The target was an HTH araC/xylS-type domain-containing protein from Bacteroidaceae.

Target sequence: MDALFRLPNNDLSAALQKDKLFKEVEQQWNTVSSEEGNSRRKVDYEIYKSIVYNLEVRKVFLDPKLSLVKFSSIVGTNTTYLSNVVNHYFKCNFKHLLNKCRVKYAKLLLDKGKYTPEELVKLCGFTSRSVFYSAFTKEVGMVPSRYPDKSFKIPLKYD

Starting nanobody, numbered sequentially along the chain: QVQLQESGGGLVQAGDSLRLSCAASGRSISDYAMGWFRQAPGKEREFVAASLGGTYYADSVKGRFTISRNNAKNTVYLQMNSLKPEDTAVYYCVALVTYNPALLRHAEFYDYWGQGTQVTVSS

Modelled complex:
């Protein structure tokens, strides 16, 4: 999950943005794949790259109708192999990966101060308020309505 | 990658009509949600209109402005009728790949922006 949303904004050309992403992805891949010792890494790497590109650059997780079937088609594989790559290299299932992406993006939008938590349900691709609140609380440790409280200064735990 | 170029801005009097055009190149507009934002001096960018299957309008322009597109010419239009001094702004053509209409009213989701065209409505 921490590998996502590292890339710059959309000021760059599509080709340059893709090249920069793939340099970052290769570095991340070398870290995650070395733990596995897997000799079949070419196919896994191409799917891994496609997953990161579609989540980070295309932000396909914002589609409330995105499913495992639809994402496997976007990535260019079947649902079984997609699930295996997600489980193996992202250490979660597809639904969990999707919710993590949506929550991380919701945090970014809340930090900007432009949107209420209720507005973010639809903007981030959640199908209901209860799903959003549950996923956000699980990933962030507080409800969305309390999150902009910067008085805690999470960095206060630098000690 | 799509590139967008607006035209048709200018100085008009209140009550006049004006038609903005946005010529797209590089990719077909049929692959995009297309829209218009505007920015008056000292104000934030404001949603005007968008097309994604259906059409979507800011309340301040409903009934006066019409967004349309011609896929064969790869061009998007904004017909602006009954113009008011409050419509004075730089108008930007925008594009986004999405199936989520909730994104259309929010500038930060649009990946592609034109250079803008000035519309000035004198009282």
């Amino acid at each position: 999950m921490d590998a996502l949303f590292r890339l710059p904004n959309n000021d760059l050309s599509a080709a340059l943005q893709k090249d920069k992403l793939f340099k970052e992805v290769e570095q991340q891949w070398n870290t995650v794949s070395s733990e596995e010792g897997n000799s079949r890494r070419k196919v896994d790497y191409e799917i891994y790259k496609s997953i990161v590109y579609n989540l980070e650059v295309r932000k396909v997780f914002l589609d409330p109708k995105l499913s495992l079937v639809k994402f496997s088609s976007i990535v260019g594989t079947n649902t079984t192999y997609l699930s295996n790559v997600v489980n193996h290299y992202f250490k979660c299932n597809f639904k969990h990966l999707l919710n993590k992406c949506r929550v991380k993006y919701a945090k970014l939008l809340l930090d900007k101060g432009k949107y209420t938590p209720e507005e973010l349900v639809k903007l981030c691709g959640f199908t209901s308020r209860s799903v959003f609140y549950s996923a956000f609380t699980k990933e962030v440790g507080m409800v969305p309505s309390r999150y902009p409280d910067k008085s805690f200064k999470i960095p206060l735990k630098y000690d | 990658q799509v590139q967008l170029q607006e035209s048709g801005g200018g100085l008009v009097q209140a009550g006049d009509s004006l038609r903005l055009s946005c010529a797209a190149s590089g990719r077909s507009i049929s692959d995009y949600a297309m829209g218009w934002f505007r920015q008056a001096p000292g104000k934030e960018r404001e949603f005007v209109a968008a097309s994604l299957g259906g059409t979507y309008y800011a309340d301040s322009v409903k009934g006066r402005f019409t967004i349309s597109r011609n896929n064969a010419k790869n061009t998007v239009y904004l017909q602006m009728n009954s113009l008011k001094p409050e419509d004075t702004a730089v108008y930007y053509c925008v594009a986004l790949v999405t199936y989520n209409p909730a994104l259309l009213r929010h500038a930060e989701f649009y990946d592609y922006w034109g250079q803008g065209t000035q519309v000035t409505v004198s009282s």

All structures and outcomes here came from model predictions, not from experiments.

Trial 1 made H106Y in the nanobody's CDR3, where histidine only grazed the target's Y115 and L123. With this mutation, the target was predicted to be held far more weakly. No reliable pose emerged, perhaps because the larger ring did not fit.

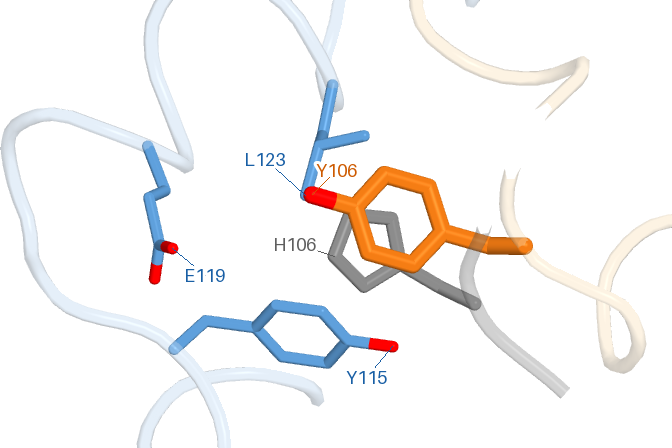
H106Y beside target Y115, E119 and L123, with the old side chain gray, the new one orange and target residues blue. Dashes in these pictures mark polar contacts in a single prediction; a bond that most other predictions lack is treated as absent in the text.

Trial 2 made A102L in CDR3, where alanine lay against the target's K122. The predicted consequence was much worse binding. The complex could not be modelled with confidence, suggesting little room for leucine.

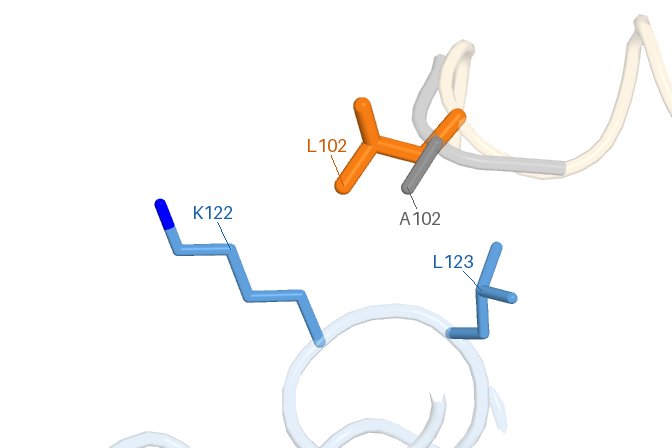
A102L beside target K122 and L123.

Trial 3 paired S28T in CDR1 with Y99N in CDR3. S28 had no lasting target contact, and Y99 brushed the target's D63 and K70. This variant was predicted to bind more readily and became the template. T28 still made no steady contact, while N99 packed against D63 and hydrogen-bonded to it. An amide suits an acidic partner and may explain the gain, though neither mutation was tested alone.

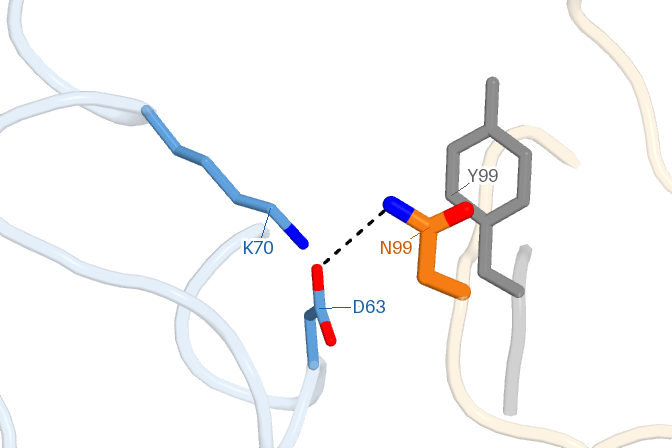
Y99N beside target D63 and K70.

Trial 4 made N100S in CDR3. The asparagine hydrogen-bonded to the target backbone at L62 and K122 and rested against P64. With serine, the expected hold was far weaker. No dependable pose was found; a short hydroxyl probably could not bridge both backbone sites.

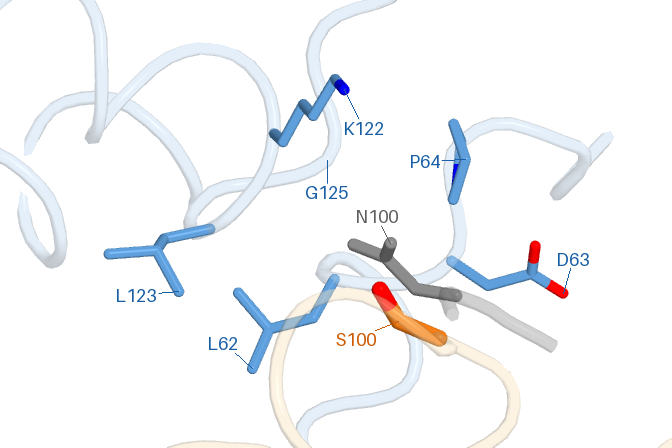
N100S beside target L62, P64 and K122.

Trial 5 replaced the same bridging asparagine through N100D. Predicted binding worsened sharply, with no trustworthy pose. Aspartate has nearly the same shape but is charged and cannot donate side-chain hydrogen bonds, so the site likely needed the neutral amide.

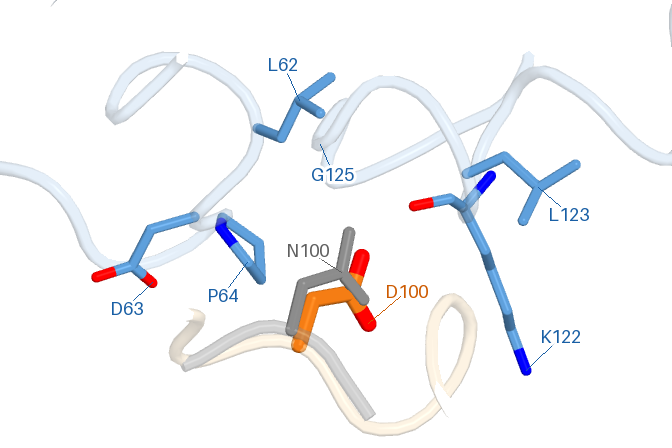
N100D laid onto the template's pose, beside target L62, P64 and K122.

Trial 6 made L103Y in CDR3, where leucine nestled against the target's L62 and L123. The nanobody was now predicted to bind far less readily. Its placement was uncertain, plausibly because tyrosine was too bulky and polar for this leucine patch.

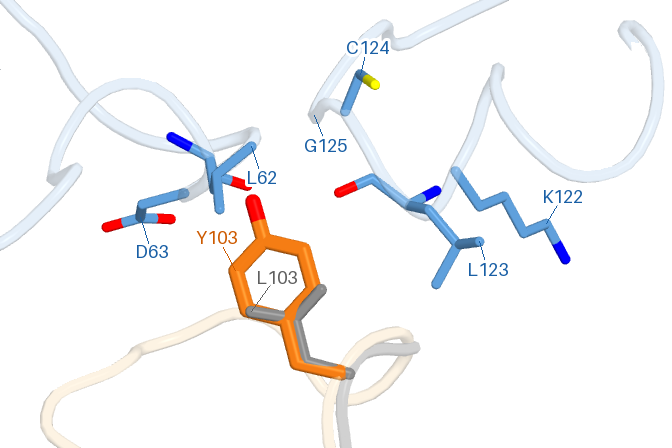
L103Y laid onto the template's pose, beside target L62 and L123.

Trial 7 made T98V at a CDR3 position with no stable target contact. With valine, the target was predicted to be held far more tightly, and this became the template. V98 packed against the target's L62 and D63, while the nanobody's N99 lost its hydrogen bond and packing with D63. Swapping a hydroxyl for a methyl preserved the shape and probably let the residue settle on a nonpolar surface, outweighing that loss.

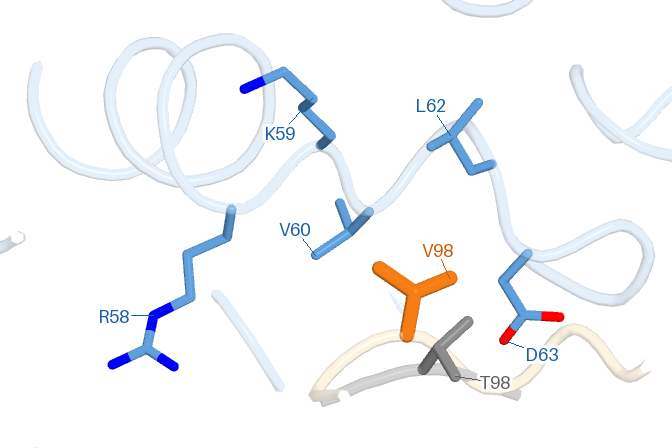
T98V beside target L62 and D63.

Trial 8 combined N100D with F109W, both in CDR3. N100 bridged the target backbone, and F109 lay against the target's Y105, L109, Y115 and L123. Computed binding fell steeply, and no convincing pose remained. N100D had already done this alone, so tryptophan's effect could not be judged.

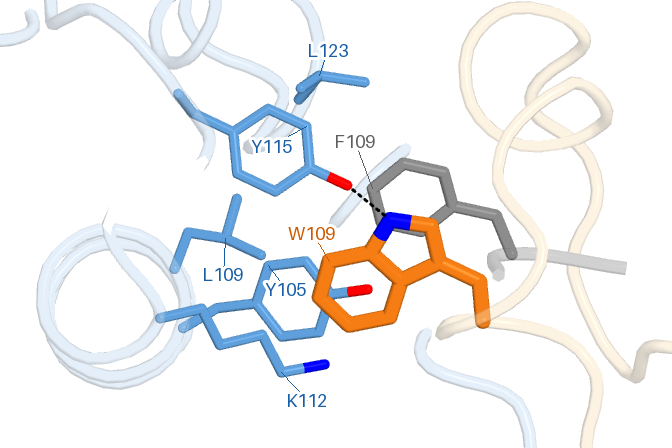
F109W beside target Y105, L109, Y115 and L123.

Trial 9 made N100Q, lengthening the amide that linked the target's L62 and K122. This variant was expected to bind much less readily than the template. Q100 kept the P64 packing and the K122 backbone bond but lost the bond to L62. The nanobody's F109 also traded target Y115 for L62. The extra methylene apparently spoiled the bridge's geometry.

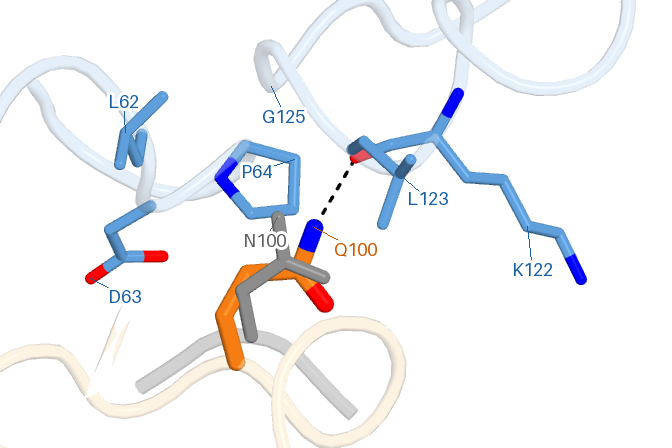
N100Q beside target L62, P64 and K122.

Trial 10 joined N100Y and A102V, replacing the backbone bridge and the alanine against the target's K122. The predicted hold became far weaker, with no reliable pose. Either mutation could have been responsible, since both enlarged residues that had resisted other substitutions.

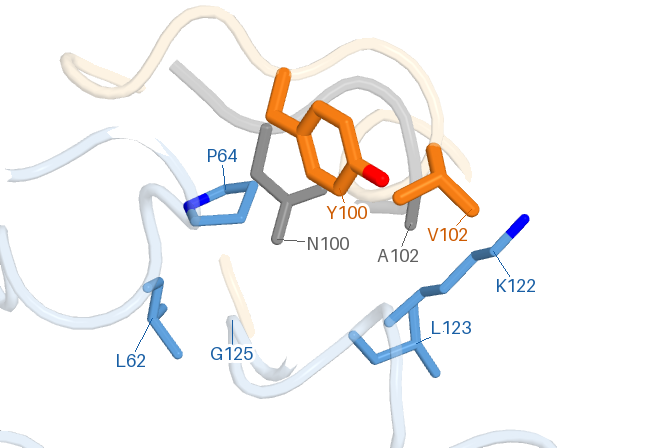
N100Y and A102V beside target L62, P64 and K122.

Trial 11 combined V98T and L103I. V98 touched the target's L62 and D63, and L103 its L62 and L123. Predicted binding was much worse. T98 had no steady contact, and I103 kept only L123. The nanobody's N99 gained packing on D63 and N100 on L62, while F109 left Y115. Undoing trial 7 may have been enough to explain the drop, leaving isoleucine's share unclear.

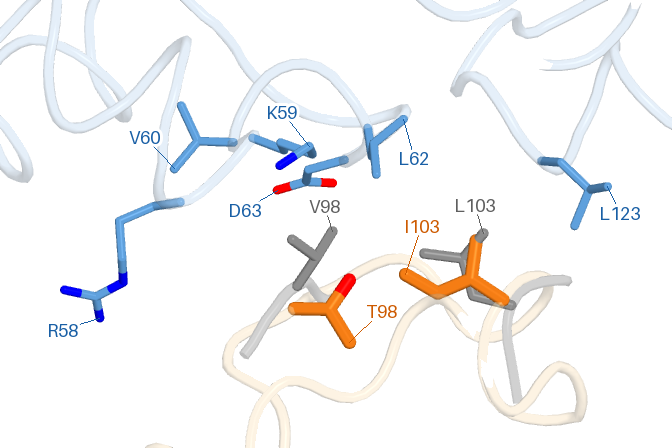
V98T and L103I beside target L62, D63 and L123.

Trial 12 made N100M, again replacing the amide bonded to the target's L62 and K122. The nanobody was predicted to bind far less readily and could not be placed with confidence. Methionine presumably could not supply those hydrogen bonds.

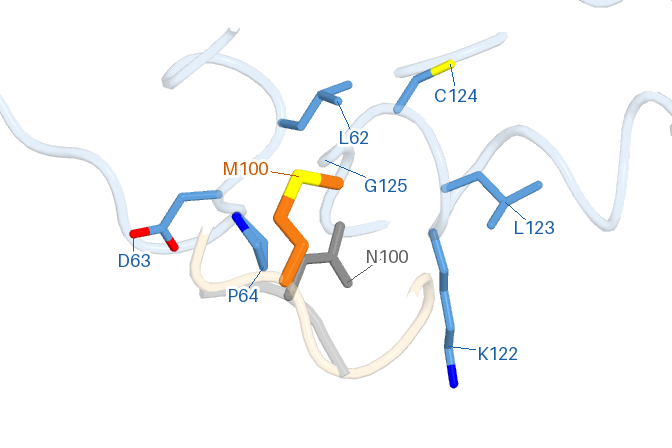
N100M laid onto the template's pose, beside target L62, P64 and K122.

Trial 13 paired I29L in CDR1 with P101E in CDR3; neither original residue touched the target consistently. The predicted hold stayed about the same, and the template was kept. The replacements made no steady contact either, which likely explained the tolerance.

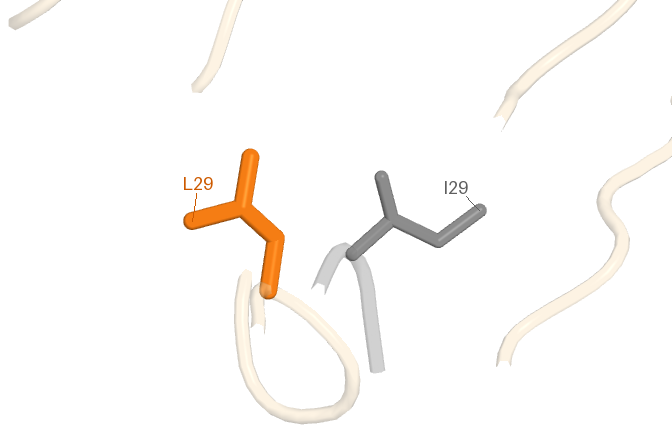
I29L, with no target residue close enough to be drawn.

Trial 14 combined V98F and H106R. V98 lay against the target's L62 and D63, and in this template H106 packed on and hydrogen-bonded to its Y115. Modelled binding worsened greatly, without a dependable pose. Phenylalanine may have crowded its site, or arginine may have disrupted the Y115 contact; the two could not be separated.

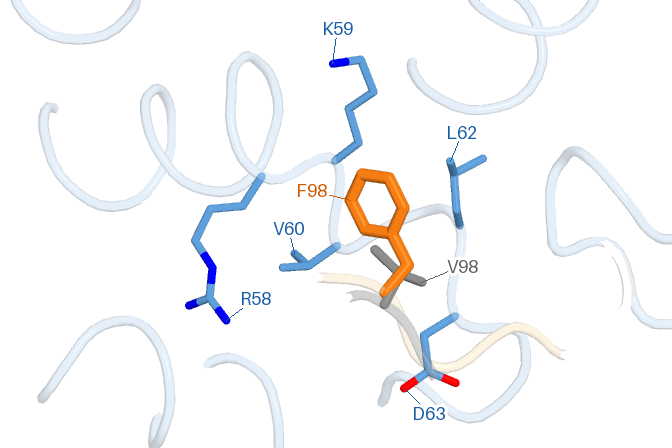
V98F beside target L62 and D63.

Trial 15 made E108F in CDR3. The glutamate formed a salt bridge with the target's K114 and both packed on and hydrogen-bonded to Y115. This variant was predicted to bind much less readily. F108 lay against the target's L109 and K112 instead, and that packing apparently could not repay the lost polar contacts.

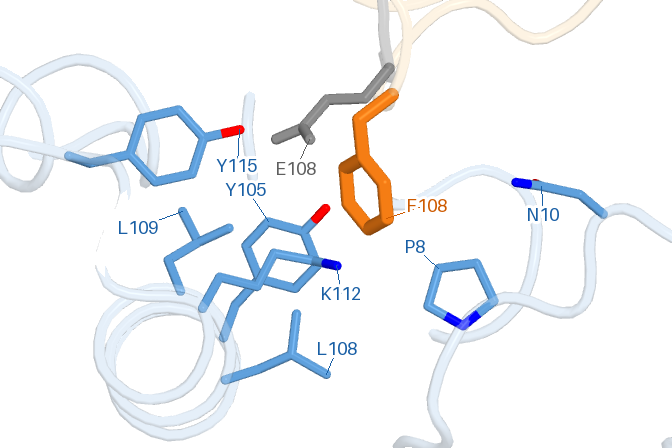
E108F beside target L109, K112 and Y115.

Trial 16 combined V98R and E108D, altering the valine against the target's L62 and D63 and the glutamate engaging its K114 and Y115. The target was predicted to be held far more weakly. R98 found no steady contact. D108 formed salt bridges with K112 and K114 and kept the Y115 hydrogen bond, but both it and the nanobody's F109 stopped packing on Y115. The nanobody's N99 gained a bond to the target's K59 backbone, and H106 packed on L123. Lost packing may have outweighed these gains, though neither mutation was isolated.

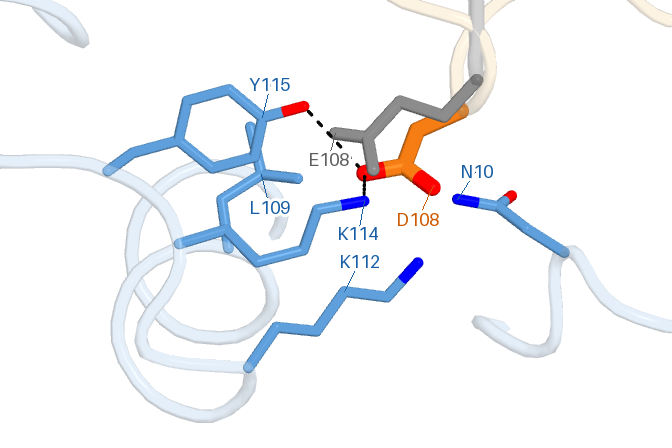
E108D beside target K112, K114 and Y115.

The best design came from trial 7 and carried S28T, T98V and Y99N. It had a confidently modelled interface and was predicted to bind far better than the start.

Final sequence: QVQLQESGGGLVQAGDSLRLSCAASGRTISDYAMGWFRQAPGKEREFVAASLGGTYYADSVKGRFTISRNNAKNTVYLQMNSLKPEDTAVYYCVALVVNNPALLRHAEFYDYWGQGTQVTVSS

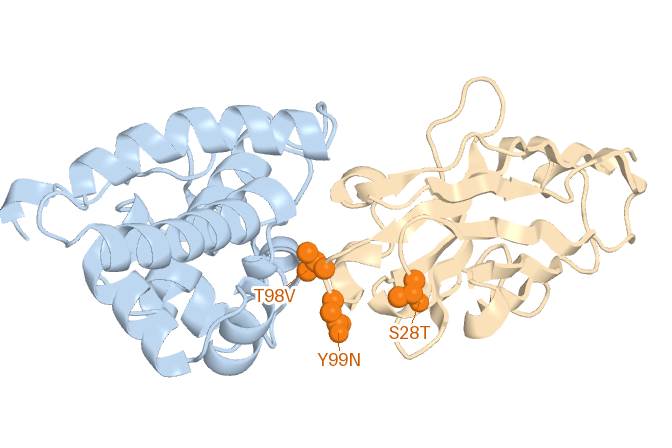
The final complex, with the target pale blue, the nanobody pale orange and side chains differing from the start as orange spheres.

For this target, the predictions favored an interface carried by CDR3. They preferred a compact nonpolar valine at binder position 98 against target L62 and D63, and asparagine at 100 to bridge the L62 and K122 backbone. They also favored a small alanine at 102 against K122, leucine at 103 against L62 and L123, histidine at 106 beside Y115, and an acidic residue at 108, with glutamate reaching both K114 and Y115. The binder's F109 covered the target's Y105, L109, Y115 and L123, although it was never varied alone.

The predictions argued against replacing N100, returning 98 to threonine, putting bulkier residues at 102, 103 or 106, and exchanging the acid at 108 for an aromatic ring. Binder positions 29 and 101 tolerated the one pair of mutations tried. The binder's R27 remained near the target's R58, a possible repulsion that went untested.